# Mutating a helical minibinder against the phosphatase TM_1254

The target was TM_1254, a bacterial phosphatase of phosphorylated carbohydrates, and the starting design was a 68-residue minibinder.

Target sequence: MIQAVIFDMDGTLIDTEKNYRICWPQALAHFGYTMSDEQALSMRSLGQPYAPEHLKEMFQDPDLDYPAIRVYRKQLMEEYLERDGIQIKPGAVELLEHLKEKKIQRAIATATDTERAARYLKQIGLYEYFDRIICANMVKCGKPSPDIYIYACQQLGLDPSACMAVEDSPNGVTSAYRAGCQVVMVPDQTKPDAELQNMLTACVDSLDQMKALFQ

Starting design: GIEEEIAFLRAEMNSTLAQMIYNFRILASLPDPDGDEAKRIKRILHDLRAMFQSYHYQIWALQAELAQ

The two are predicted to dock like this:
């Protein structure tokens, strides 16, 4: 019986993967690298140490300054979000209200750092829905490593088999599956291939469809 | 084999999910959430969720056997 739902944030609860898709190429261009749209998509949900390793391999440059690139990309993200606002994904509020009514715990497991995650969620009025907010800086290895979901389950006091993860990306799905969670995918930029589907409990078109899974 | 059985169960599980989504939409659209039609649909949804969970468990058990 599912006792908690653990949400990814970017691309799942908030419509921000479109901004990362723009900001990554711009950040790389500032440092002299040409990043394609497909390459930008491949960065989705990658945490440490996988994101810097992926970029170094992508550009065949072991000296690539990932920390500097990351700082600049974060500045670009802040500018886009300040200008355009943060959009809540369709069905998110409906699902969160439904889970609250059913007394199912709600948590976040995000590749975003604690300060930004809390600020974004407060800005859009979602912060108080969550019993736990687990962020990139709280674990050693980011997605697709299971660490963030294992830690989220521990903080909820639940076995991973009692937790359902909601993800939009292959790396996030892989992370939650490896942790032992049931996984629901809500595709944003990528549809699941056959191998990824073997990790899924369900694939839904929007978050509101998940209400059918609970009572 | 086991892979074929998993594929069959996944197809059944996906069909069950589609029925759950359909019936939930109908329930949400009813003018009387406490009426006889709403109660009937809630019973249908209860049974569909039990089927969905059963299919999921069977797949999970078979996947654990493959990993051995």

The binder laid two helices against the target's C-terminal region. From helix 1, Arg10 hydrogen-bonded to the target backbone, while Met13, Met20, Ile21 and Phe24 rested on a surface that included target Thr201, Gln209, Ala212 and Leu213. From helix 2, Arg49 and Gln63 hydrogen-bonded to the target backbone, and Phe52 and His56 lay against target Thr201.

All structures and outcomes here were computed predictions, and none was measured in a laboratory.

## Round 1: tyrosine in place of Ile21

Ile21, on helix 1, leaned on target Gln209. Tyrosine brought a large predicted loss, and the binder could no longer be placed reliably. Its long aromatic side chain may have been too bulky for the space.

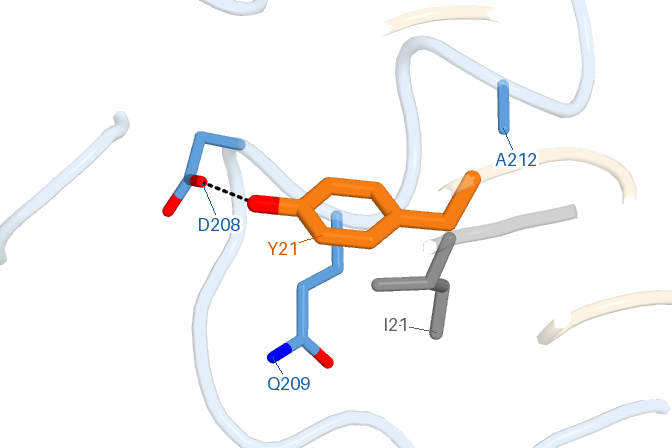
Tyrosine (orange) in place of Ile21 (gray), with target Asp208, Gln209 and Ala212 in blue. Dashes in these pictures mark polar contacts in a single prediction; only those that persist from model to model count as bonds in the text.

## Round 2: glutamate in place of His56

His56, on helix 2, lay against target Thr201. The glutamate variant scored far below the start and had no dependable pose. The mutation probably removed useful ring packing and put a negative charge where water could not easily reach it.

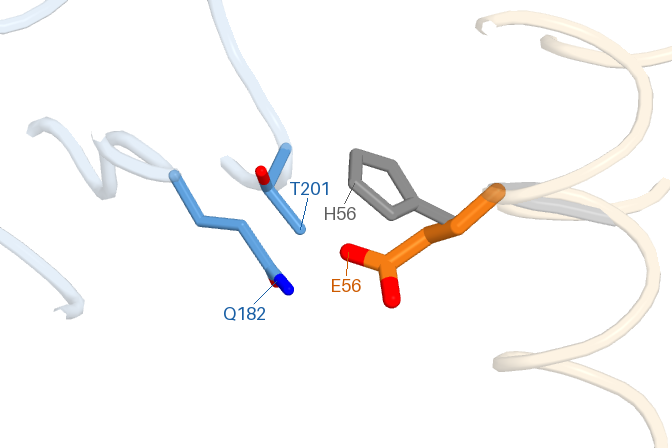
Glutamate in place of His56, overlaid on the earlier pose beside target Gln182 and Thr201.

## Round 3: arginine in place of Phe52

Phe52, on helix 2, covered target Thr201 and Leu213. Arginine made a much poorer predicted binder, with an uncertain position on the target. A flexible, charged side chain was likely a bad match for this largely nonpolar patch.

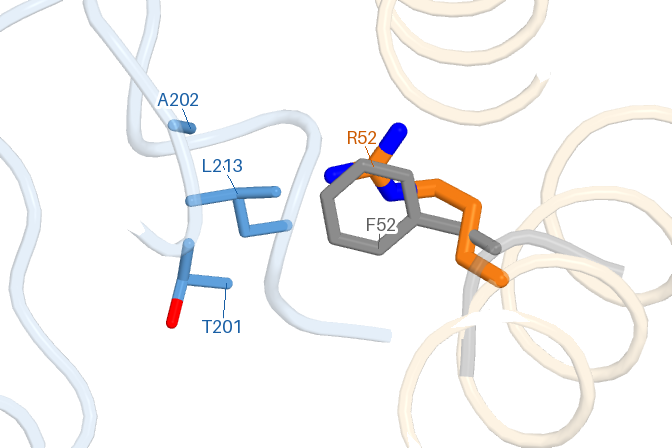
Arginine in place of Phe52, overlaid on the earlier pose near target Thr201, Ala202 and Leu213.

## Round 4: tyrosine in place of Leu17

Leu17, on helix 1, only grazed target Ala202, Cys203 and Leu213. With tyrosine, the design scored far below the start, and no clear pose emerged. One possible cause was burial of the polar hydroxyl without a hydrogen-bond partner.

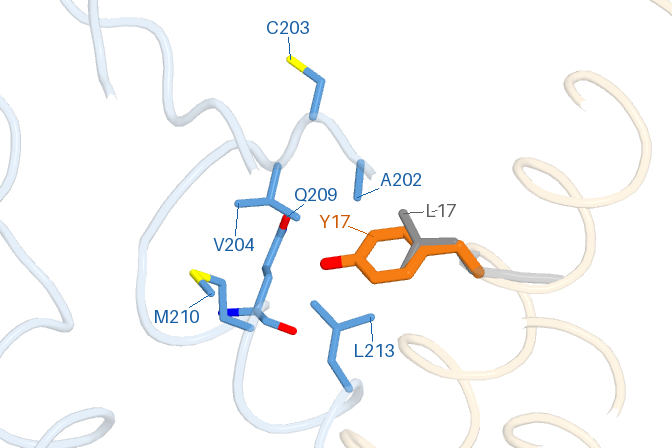
Tyrosine in place of Leu17, overlaid on the earlier pose near target Ala202, Cys203, Val204 and Leu213.

## Round 5: tyrosine in place of Phe24

The ring of Phe24, on helix 1, sat among target His98, Lys211 and Ala212. Tyrosine gave a predicted loss and left the binder's placement in doubt. Since it adds only a hydroxyl, the site seemed to have little tolerance for extra length or polarity.

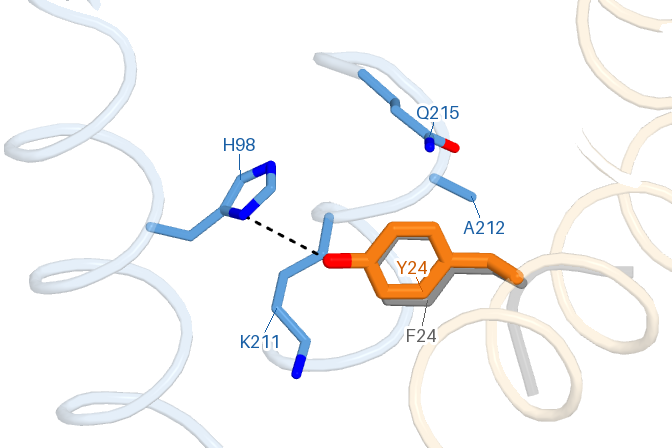
Tyrosine in place of Phe24, with target His98, Lys211 and Ala212.

## Round 6: tryptophan in place of Phe24

Tryptophan put a double ring where Phe24 had met target His98, Lys211 and Ala212. The predicted loss was large, with no trustworthy pose. Together with the tyrosine result, this suggested a space sized for phenylalanine.

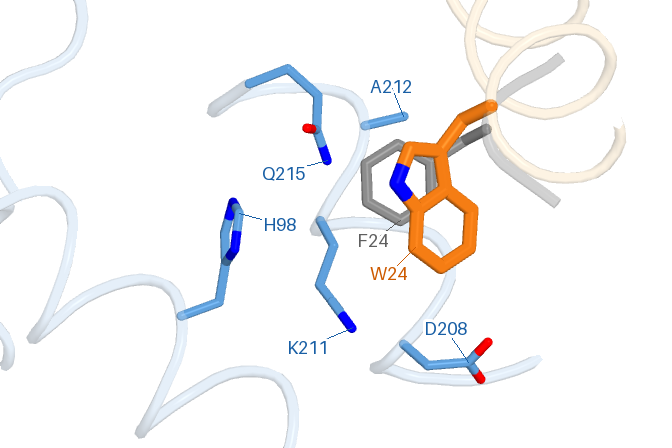
Tryptophan in place of Phe24, with target His98, Lys211 and Ala212.

## Round 7: valine in place of Arg49

Arg49, on helix 2, hydrogen-bonded to the backbone of target Ala212 and Phe214 and lay along Gln215. The valine variant scored far below the start and could not be positioned with confidence. Valine's short side chain cannot donate hydrogen bonds, so an anchor on the target's backbone carbonyls was probably lost.

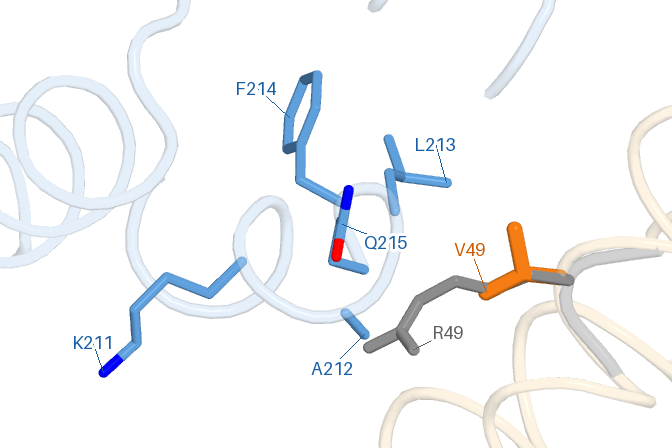
Valine in place of Arg49, overlaid on the earlier pose near target Ala212, Phe214 and Gln215.

## Round 8: aspartate in place of Met20

Met20, on helix 1, rested on target Ala212 and Leu213. Aspartate produced a far poorer predicted binder with no settled pose. The likely cost was stripping water from a carboxylate to set it against nonpolar side chains.

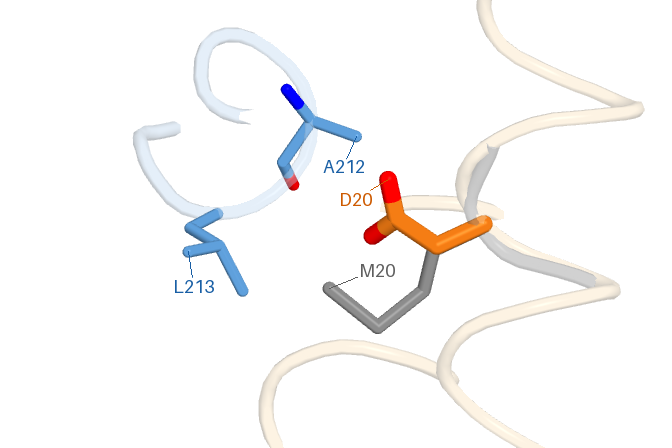
Aspartate in place of Met20, overlaid on the earlier pose beside target Ala212 and Leu213.

## Round 9: isoleucine in place of Arg25

Arg25, on helix 1, made only glancing contact with target Gln209. Isoleucine caused a large predicted loss, and the pose became unreliable. So light a contact did not explain the result. The starting design was still the running best.

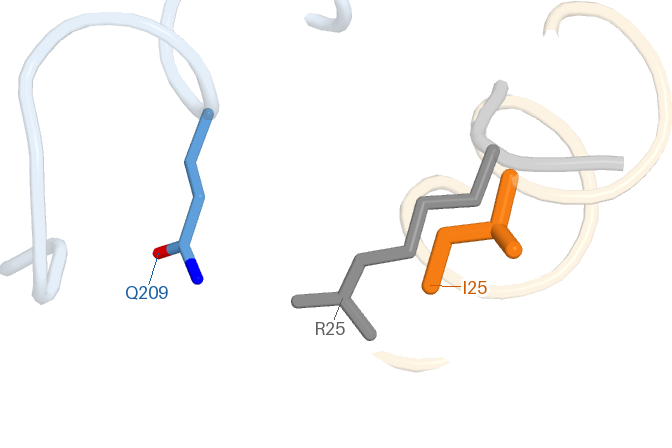
Isoleucine in place of Arg25, overlaid on the earlier pose beside target Gln209.

## Round 10: leucine in place of Met20

Leucine offered a shorter, branched side chain where Met20 had met target Ala212 and Leu213. The variant scored above the start and became the running best. Leu20 only brushed those residues, but on helix 2, Gln53 gained a hydrogen bond to target Gln182 and Trp60 settled against target Gly180. The compact, still nonpolar residue may have let the whole binder seat better.

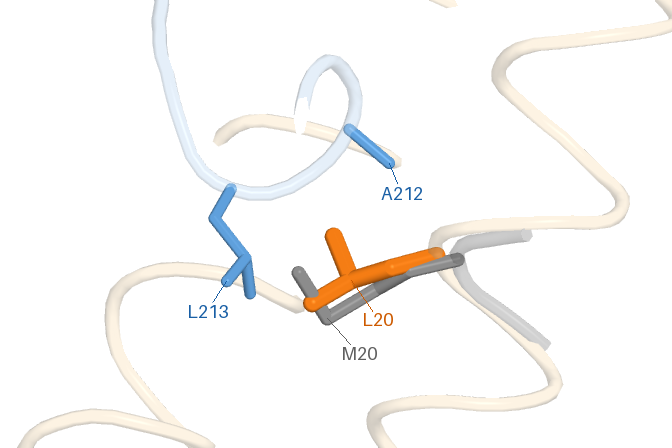
Leucine in place of Met20, with target Ala212 and Leu213.

## Round 11: arginine in place of Trp60

In the running best, Trp60 of helix 2 lay on target Gly180 and Cys181. Arginine brought a predicted gain and was carried forward with Leu20. Arg60 pressed against target Tyr177 and hydrogen-bonded to the backbone of target Met199, while binder His56 gained a hydrogen bond to target Thr201. Arginine probably suited this spot because it could both lie along an aromatic ring and reach a carbonyl.

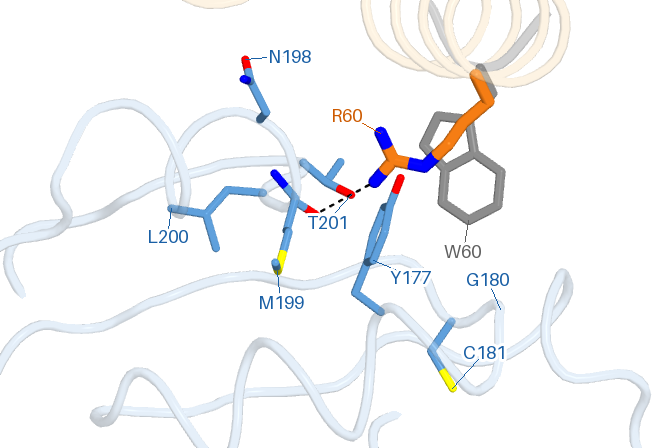
Arginine in place of Trp60, with target Tyr177, Gly180, Cys181 and Met199.

## Round 12: glutamine in place of Met13

Met13, on helix 1, touched target Thr201. The glutamine variant scored about level with the running best and was not kept. Gln13 scarcely reached Thr201, while binder Phe52 added contact with target Ala202. Methionine's packing was apparently either minor or compensated for.

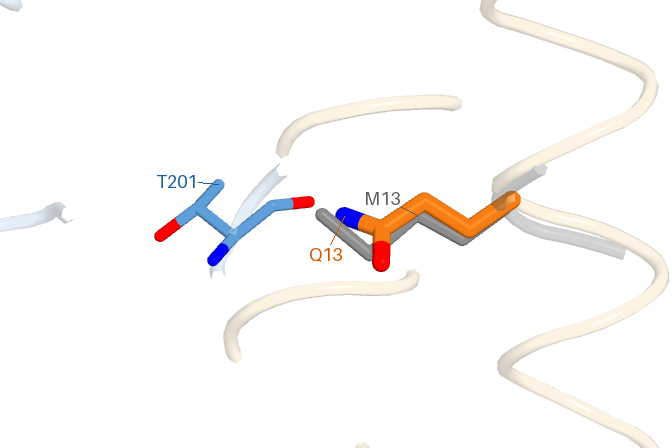
Glutamine in place of Met13, with target Thr201.

## Round 13: methionine in place of Arg25

Methionine put a long, uncharged chain where Arg25 had skimmed target Gln209. It scored far below the running best, with no reliable pose, and was dropped. Again the contacts offered no explanation. Both nonpolar replacements fared badly, so arginine's charge or polarity may have mattered.

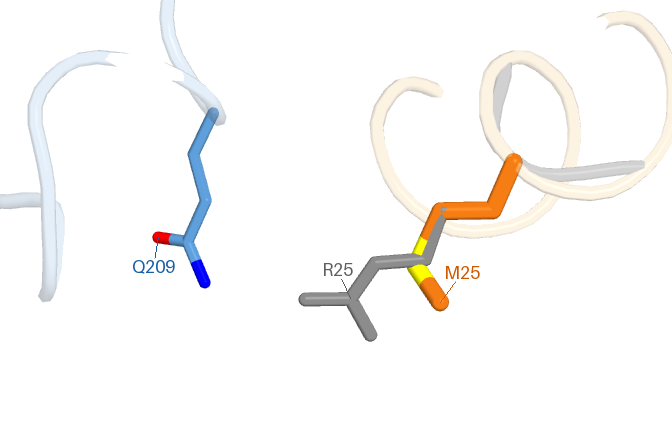
Methionine in place of Arg25, overlaid on the earlier pose beside target Gln209.

## Round 14: glutamate in place of Ala28

Ala28, on helix 1, had no consistent contact with the target. Glutamate made a better predicted binder and joined Leu20 and Arg60 in the running best. Glu28 formed a salt bridge with target Lys211, and the gain likely came from pairing with a charge beyond alanine's reach.

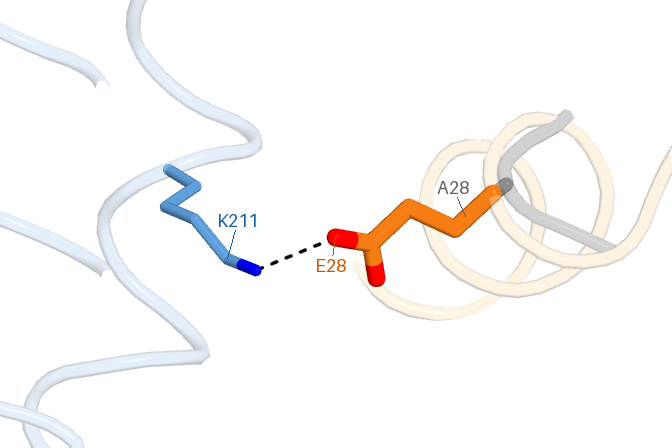
Glutamate in place of Ala28, with target Lys211.

## Round 15: threonine in place of Gln53

Gln53, on helix 2, hydrogen-bonded to target Gln182. Threonine left the prediction essentially unchanged, so glutamine stayed. Thr53 made no lasting contact, and binder Arg49 lost its hydrogen bond and packing with target Phe214. These particular interactions seemed dispensable.

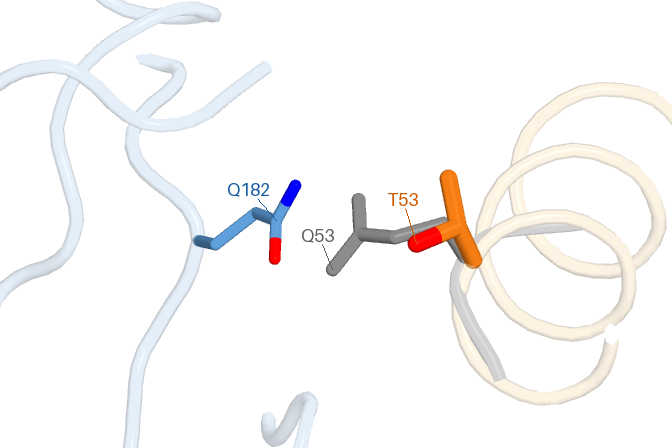
Threonine in place of Gln53, with target Gln182.

## Round 16: phenylalanine in place of Leu17

In the running best, Leu17 lightly touched target Ala202, Cys203, Val204 and Leu213. Phenylalanine scored about the same and was not carried forward. Its ring sat more firmly against Ala202, Val204 and Leu213, to no predicted benefit. That the ring fitted pointed to the hydroxyl as tyrosine's problem in round 4, although the binder had since changed elsewhere.

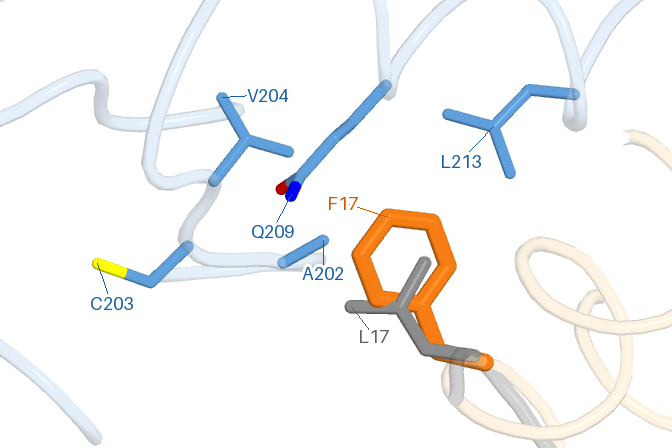
Phenylalanine in place of Leu17, with target Ala202, Val204 and Leu213.

## Round 17: isoleucine in place of Phe52

Isoleucine set a smaller nonpolar side chain where Phe52 had spanned target Thr201 and Leu213. The result was a predicted loss, and phenylalanine stayed. Ile52 only grazed Thr201 and no longer reached Leu213. Binder Ile6, Arg10 and Leu20 gained packing, but Phe24, Arg49 and His56 lost theirs against target His98, Phe214 and Thr201, respectively. Without the ring, the binder may have tilted into a less favorable fit.

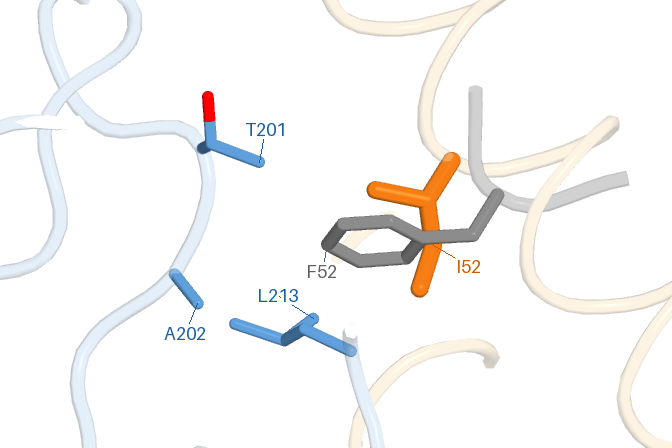
Isoleucine in place of Phe52, with target Thr201, Ala202 and Leu213.

## The final design

The best design overall came from round 14, with leucine in place of Met20, glutamate in place of Ala28 and arginine in place of Trp60. It scored far above the start, and its interface was confidently predicted.

Final sequence: GIEEEIAFLRAEMNSTLAQLIYNFRILESLPDPDGDEAKRIKRILHDLRAMFQSYHYQIRALQAELAQ

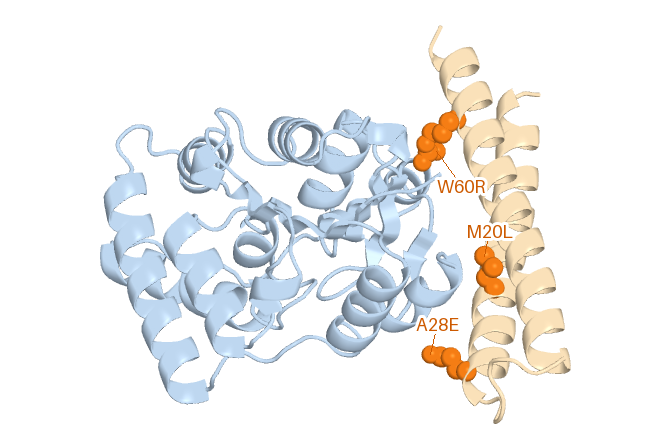
The final complex, with the target pale blue, the binder pale orange and the mutated side chains as orange spheres.

## What this target wants from a binder

The predictions favored a closely fitted, mostly nonpolar center over target Thr201, Gln209, Ala212 and Leu213. On the binder, that meant phenylalanine at 24 and 52, leucine at 20, isoleucine at 21 and histidine at 56. Position 17 accepted leucine or phenylalanine, and positions 13 and 53 each tolerated the one substitution tried.

Around that center, they favored long polar side chains: Arg49 and Arg60 reaching the target backbone, and Glu28 pairing with target Lys211. Binder Arg10 and Gln63 also bonded to the target backbone, and Tyr57 to target Gln182, but their importance went untested.

The changes to avoid, according to the predictions, were aspartate at 20, arginine at 52 and glutamate at 56, all of which brought charge into the center, along with tyrosine at 17 or 21, a larger ring at 24 and a smaller side chain at 49 or 52. Nonpolar replacements for Arg25 were also strongly disfavored, even though that residue hardly met the target.